Reading a nanobody interface on a DUF1488 protein

The surface this nanobody covers is a patch of beta strands and adjoining loops, where hydrophobic side chains and glycines lie among charged groups. It belongs to a DUF1488 domain-containing protein from Planctomyces sp. SH-PL14.

Target sequence: MAKHVEFTGKREYLFERNAVRFGAIVDGVPTWCIISEEAITAGGLPCSNALDLLRVFDQRFREVEAASRRRIDKADPNSEIVITRADLENG

Starting nanobody: DVQLVESGGGLVQAGGSLGLSCAASGTILKILAVGWYRQAPGKQREMVATSTDSGRTYYADSAKGRFTISRDNAKNTVYLQMNSLKPEDTAVYYCNYFVEDGYGGLGEYWGQGTQVTVSS

A model of the two together, with the target as the first chain:
Amino acid sequence: MAKHVEFTGKREYLFERNAVRFGAIVDGVPTWCIISEEAITAGGLPCSNALDLLRVFDQRFREVEAASRRRIDKADPNSEIVITRADLENG
Amino acid sequence: DVQLVESGGGLVQAGGSLGLSCAASGTILKILAVGWYRQAPGKQREMVATSTDSGRTYYADSAKGRFTISRDNAKNTVYLQMNSLKPEDTAVYYCNYFVEDGYGGLGEYWGQGTQVTVSS
């Protein structure tokens, strides 16, 4: 069965992972989602700093959201969700 | 910084009722999700009831029809009314706040837990 997913609309840069972290509420339970700079910029989008990365994330959020929903539907409960380059390409 | 205070736990006989509350203090810009989880000895923590910013509520199957979550946003307080309690509801109950903090970031906070014991 498909899970009910609500995205919070907020995201933040994680220095330690060079990634964007964002929140989802999966069947009422908070879930952390992560996408690396490498994954989000694989389409050749220019990115030179953290602010650029957040901008690229925002530009691609529809794709990221779709990939996140697919990954969340397959994931074990309470798992951190990591969105890969392959997840984006399968959309 | 956010701190949570749970109250309302205790001992109650099967078939009885109990109300839990959880007040949040500190800087919270927006509550994205808030709710109650429980953990019985030797078991994993499980969701009991949650309420999201969209106004949607979620209940575990074991809680549906017996438990009601409610919120007082002015007091940053969430409640759980538990009716028709059963011995299998015995657990430590934790509140959880998932928030947009005062700096525009995201935060998740857990209460210290309150024991609920339902005797047969």

All structures and changes in binding here come from prediction, not from measurement. Residues are numbered sequentially along each chain, without an antibody numbering scheme. Substitutions are always in the binder, and each variant is built on and compared with the baseline, the best design up to that point.

What happens with A33W+T50H, in CDR1 and CDR2? Predicted affinity is much lower. In the baseline, the binder's Ala33 rests on target Ile25, and its Thr50 lies against target Gly28 and hydrogen bonds to that backbone. The variant cannot be placed reliably. Two bulky rings may overfill this close approach, though their effects cannot be separated.

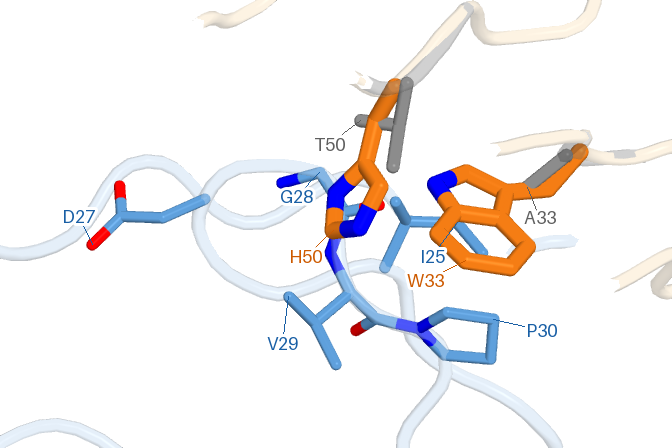
A33W+T50H overlaid on the baseline pose near Ile25, Gly28 and Pro30, with old side chains in gray, new ones in orange and target residues in blue. Here and below, any dashes link polar atoms that lie close in one sampled model; the text follows the consensus of the predictions, so the two can differ.

How does T50N+N96L fare? It ranks far lower. The binder's Asn50 keeps threonine's packing and backbone hydrogen bond at target Gly28, while Leu96 in CDR3 packs against target Pro30, which Asn96 only grazed. Binder Glu108 also gains a hydrogen bond to target Trp32. These contacts do not account for the drop.

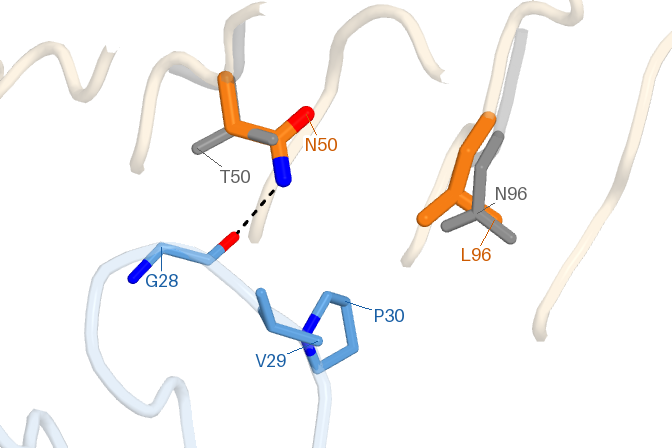
T50N+N96L beside target Gly28, Val29 and Pro30.

What about T57I+G102L, in CDR2 and CDR3? The pair is predicted to be advantageous and becomes the baseline. Neither position holds a lasting contact with the target, before or after. In CDR1, however, Leu32 now packs on target Lys10, and Lys30 comes near that same positive charge. An indirect effect on loop shape is plausible, but neither substitution can be credited alone.

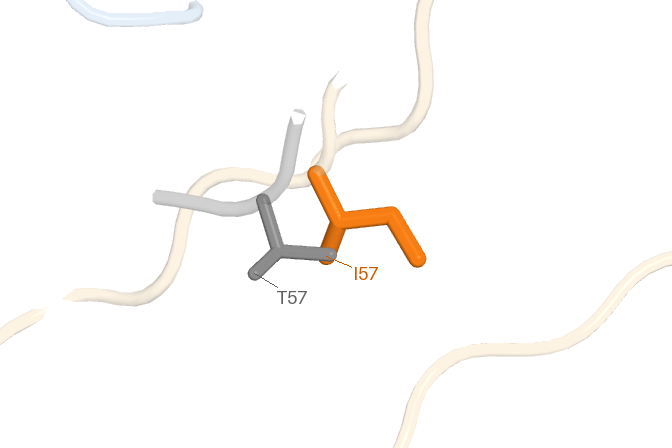
T57I, with no target residue near enough to draw.

Does Y58R+T50I change the picture in CDR2? The calculation strongly disfavors it and finds no dependable pose. The binder's Tyr58 normally hydrogen bonds to target His4 and Glu6 while packing on His4, Asp27 and Gly28. Arginine lacks that flat ring, and isoleucine lacks the hydroxyl with which Thr50 can bond to the Gly28 backbone. Either loss could be responsible.

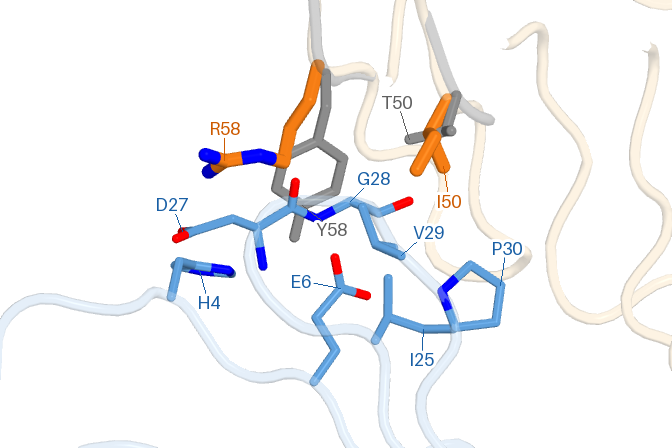
Y58R+T50I overlaid on the baseline pose near target His4, Glu6, Asp27 and Gly28.

Where does R56S+G105R land? Predicted affinity is higher, and both substitutions are carried forward. In CDR2, Arg56 lay against target His4 and Glu6, whereas the small Ser56 hydrogen bonds to Glu6. In CDR3, Arg105 only brushes target Glu12, as glycine did, although their opposite charges may attract at a distance. The gain belongs to the pair.

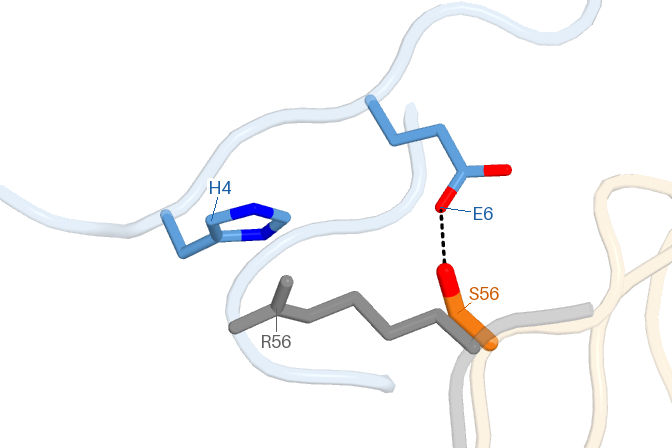
R56S beside target His4 and Glu6.

What follows from R105L on its own? The modelled interaction gets weaker. Leucine packs on target Glu12 more than arginine did, and binder Ala33 and Glu108 gain contacts with target Ile25 and Trp32. But the binder's Thr52 loses its hydrogen bond to target Glu6, and CDR1 moves off Lys10. A positive charge probably suits the acidic Glu12 better than a hydrocarbon does.

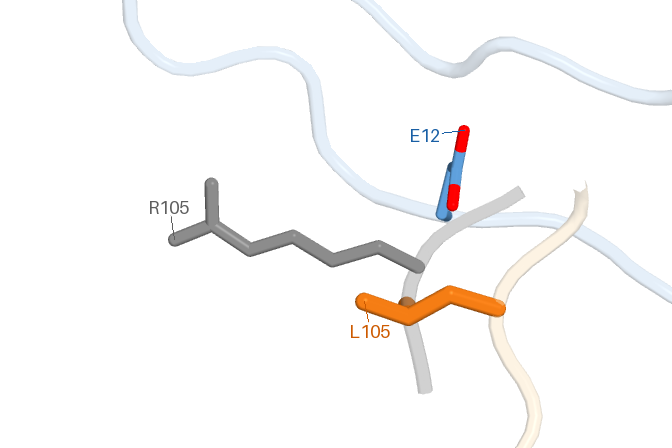
R105L next to target Glu12.

How is L106F in CDR3 received? It is predicted to be severely damaging. The binder's Leu106 nestles against target Lys10, Arg11, Glu12 and Trp32, and its backbone hydrogen bonds to Glu12. Phenylalanine reaches target Phe22 but gives up both the packing and the bond at Glu12, while binder Phe98 loses target Thr8. The larger ring seems to shift the loop.

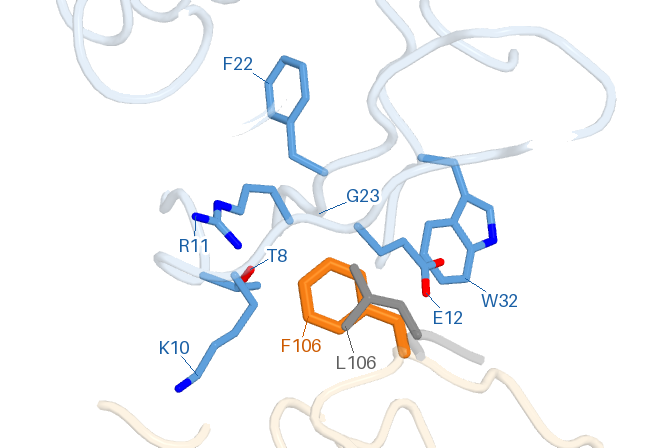
L106F among target Lys10, Arg11, Glu12, Phe22 and Trp32.

What is the effect of Y58S+G104I? The variant ranks much lower, and its placement on the target is uncertain. Serine keeps a hydroxyl but is probably too short to bridge target His4, Glu6, Asp27 and Gly28 as Tyr58 does. Isoleucine may also restrict CDR3 where Gly104 skims target Arg11 and Glu12, so the cause remains open.

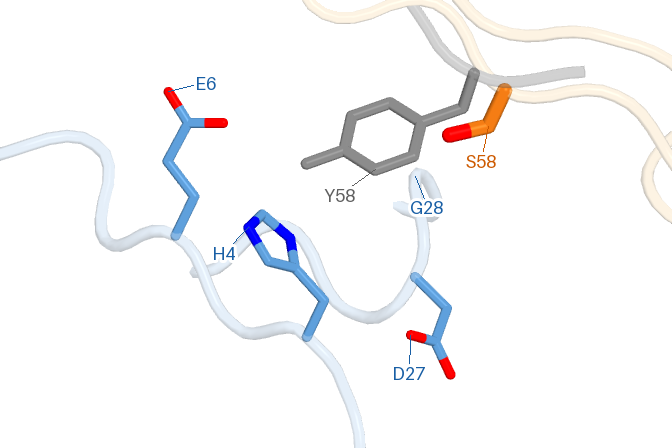
Y58S with target His4, Glu6, Asp27 and Gly28.

And F98L, alone in CDR3? Predicted affinity is far lower. The binder's Phe98 spreads over target Thr8, Gly23, Ile25, Pro30 and Trp32. Leucine holds on to Ile25, Pro30 and Trp32 but no longer reaches Thr8 or Gly23. Glycine leaves a hollow in a strand's surface, and this one appears to need a broad ring to fill it.

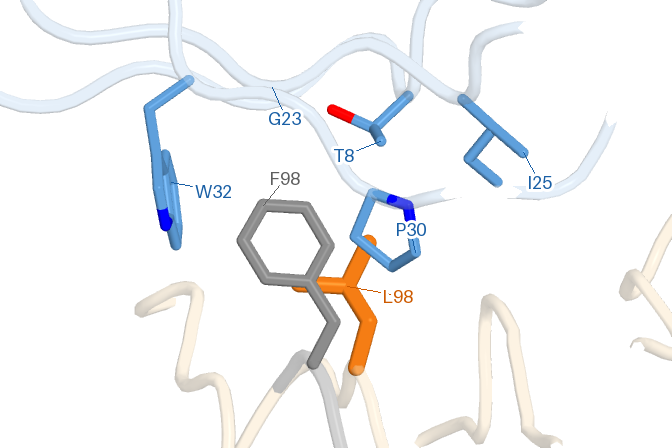
F98L against target Thr8, Gly23, Ile25, Pro30 and Trp32.

How does T50E+Y58R compare? It is heavily disfavored by the calculation, with no trustworthy binding geometry. Glutamate brings a long, charged side chain to the spot where Thr50 meets the backbone of target Gly28, and the Tyr58 network around target His4 and Glu6 is again removed. Y58R never appears alone, so its share is unknown.

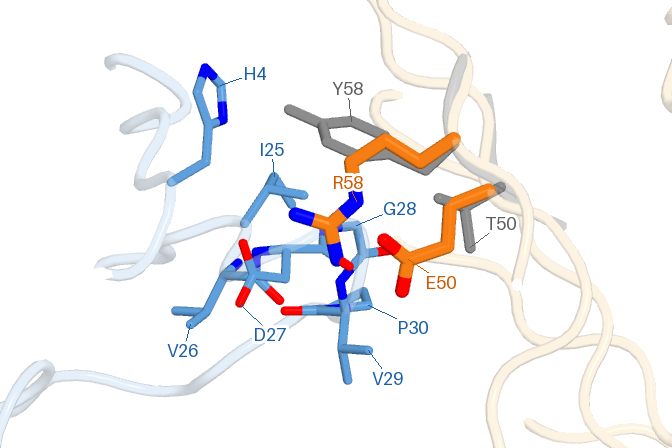
T50E+Y58R overlaid on the baseline pose near target His4, Asp27 and Gly28.

What comes of A33Y+F98W? The modelled interaction is weaker. Where Ala33 made only glancing contact, Tyr33 packs on target Ile25 and Pro30 and hydrogen bonds to the Gly28 backbone, but binder Thr50 stops packing on Gly28. Trp98 lies over target Pro30, Thr31 and Trp32, leaving Thr8, Gly23 and Ile25. The enlarged side chains may displace existing contacts more than they add to them.

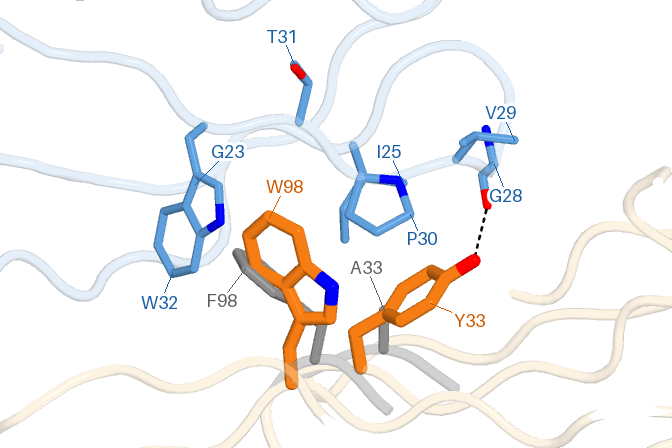
A33Y+F98W near target Gly23, Ile25, Gly28, Pro30 and Trp32.

Where does Y58T+F98M stand? It ranks far below the baseline. Of tyrosine's partners on the target, Thr58 retains only Gly28, and of phenylalanine's, Met98 retains only Pro30 and Trp32. Binder Thr52 also loses its hydrogen bond to target Glu6. Removing both rings thins the interface in CDR2 and CDR3 at once, a likely reason for the fall.

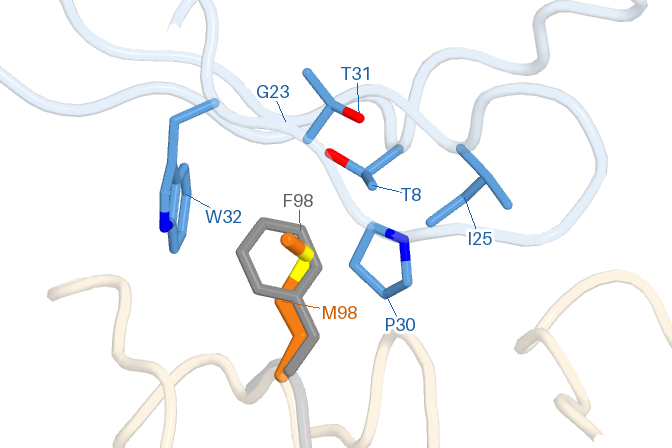
F98M with target Thr8, Gly23, Ile25, Pro30 and Trp32.

What does G107R do in CDR3? Predicted affinity is lower. Gly107 lightly touches target Trp32, whereas arginine puts its positive charge near target Arg21. Binder Leu106 and Glu108 gain contacts with target Thr8 and Trp32, but Leu32 leaves target Lys10 and Thr52 loses its bond to Glu6. Repulsion is a reasonable explanation, perhaps along with the loss of glycine's flexibility.

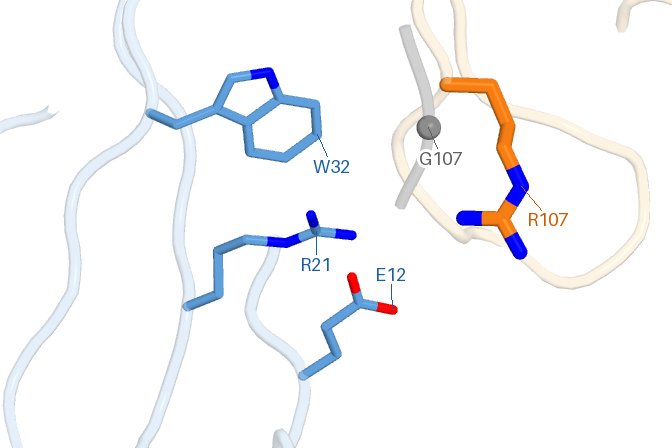
G107R near target Glu12, Arg21 and Trp32.

How does the calculation treat F98Y+E108D? It disfavors the pair. The binder's Tyr98 covers the same target residues as phenylalanine, while the shorter Asp108 still grazes target Trp32 but no longer Pro30. So small a change in contacts explains little. Placing a hydroxyl in a hydrophobic patch could carry a cost, as could shortening the acid.

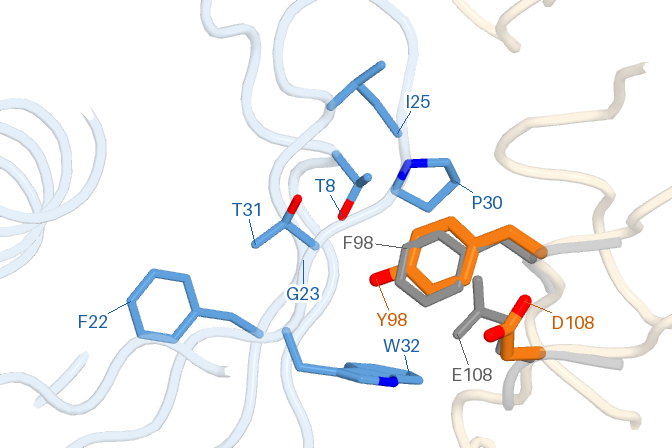
F98Y+E108D near target Gly23, Ile25, Pro30 and Trp32.

What is the result of D101L in CDR3? The modelled interaction gets stronger, and leucine joins the baseline. Neither side chain touches the target consistently. Elsewhere, binder Ala33 packs on target Ile25, and Glu108 both packs on and hydrogen bonds to target Trp32. The loop may settle differently without the aspartate, although the same Glu108 bond also appears in lower-ranked variants.

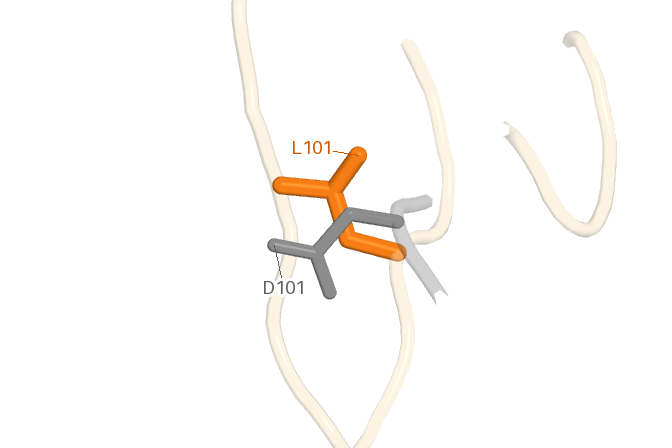
D101L, with no target residue within drawing range.

What happens with S54A+E100L, in CDR2 and CDR3? The pair is predicted to be tolerated, with little change, and is not carried forward. Ala54 gives up serine's hydrogen bond to target Glu6. Leu100 loses glutamate's salt bridge to target Lys10 but still packs against it, and binder Tyr58 picks up target Ile25. Those polar links may be dispensable, or offset by packing.

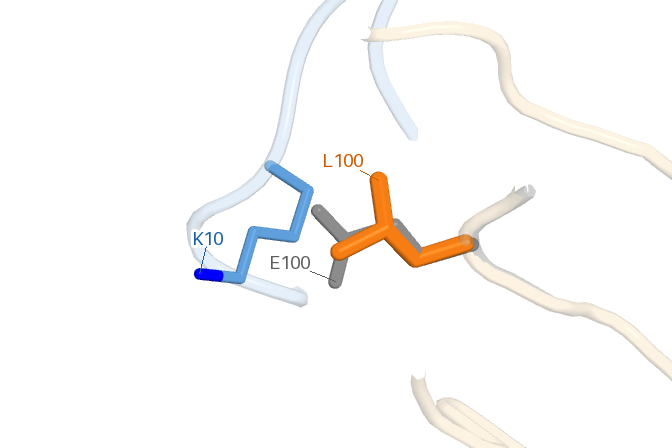
E100L beside target Lys10.

How does R105Y+L106Y turn out? It is predicted to be highly damaging. Tyr105, like arginine, hardly meets target Glu12. Tyr106 packs widely, adding target Thr8, Phe22 and Gly23, and hydrogen bonds to Thr8 and the backbones of Lys10 and Gly23. Yet its own backbone bond to Glu12 is gone, as with Phe106, and binder Leu32 and Thr52 lose their hold on target Lys10 and Glu6. The added contacts may come at the price of a shifted pose, and losing the charge at 105 may contribute.

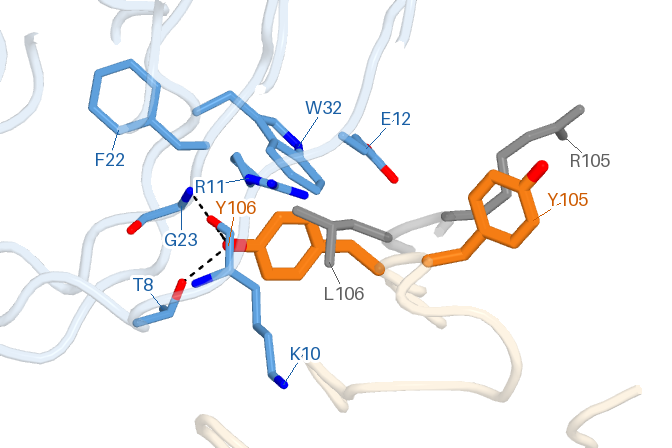
R105Y+L106Y among target Thr8, Lys10, Glu12, Phe22 and Gly23.

And S56Y in CDR2? Predicted affinity is essentially unchanged, so serine stays. Tyrosine trades the hydrogen bond to target Glu6 for packing on His4, while binder Tyr58 gains contact with target Ile25. This position appears able to accommodate either kind of interaction.

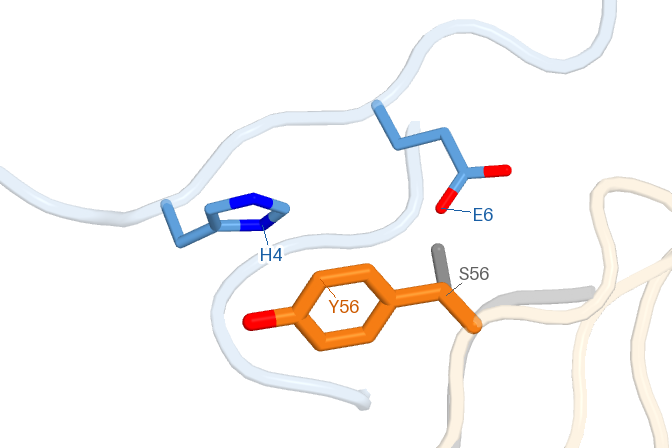
S56Y next to target His4 and Glu6.

The best design overall carries R56S+T57I+D101L+G102L+G105R. It ranks far higher than the starting nanobody, and its interface is modelled with confidence.

Final nanobody: DVQLVESGGGLVQAGGSLGLSCAASGTILKILAVGWYRQAPGKQREMVATSTDSGSIYYADSAKGRFTISRDNAKNTVYLQMNSLKPEDTAVYYCNYFVELLYGRLGEYWGQGTQVTVSS

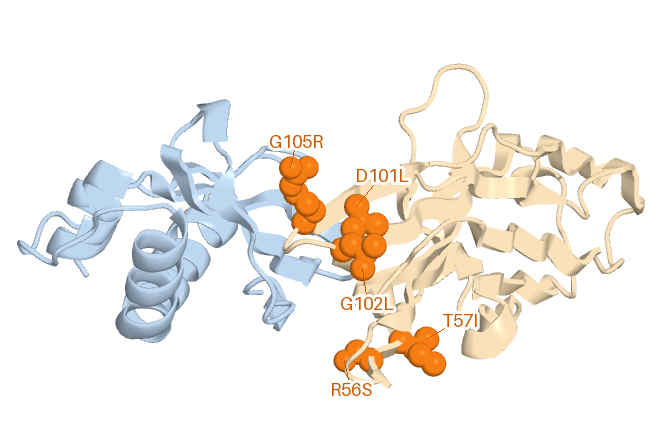
The final complex, with the target in pale blue, the binder in pale orange and side chains that differ from the start as orange spheres.

For this target, the predictions favor an interface carried by the binder's Phe98, Leu106, Tyr58 and Thr50. Position 98 is best served by phenylalanine, spanning target Thr8, Gly23, Pro30 and Trp32. Position 106 prefers leucine, which fits beside target Lys10 and Trp32 with its backbone bonded to Glu12. Tyrosine at 58 supplies a ring and a hydroxyl for target His4, Glu6, Asp27 and Gly28, while a small polar threonine at 50 meets the Gly28 backbone. The case for 50 and 58 is less direct, since both change only in paired substitutions.

Around that core, the calculations favor keeping a small residue at 33, Thr52 toward target Glu6, arginine at 105 near Glu12, and glycine at 107. Positions 54, 56 and 100 look more permissive. Hydrophobic residues away from the contact surface are favored at 101, and at 57 and 102 as a pair. The changes to avoid, by these predictions, are removing the rings at 58 or 98, putting an aromatic at 106, crowding target Gly28, and placing a positive charge beside target Arg21.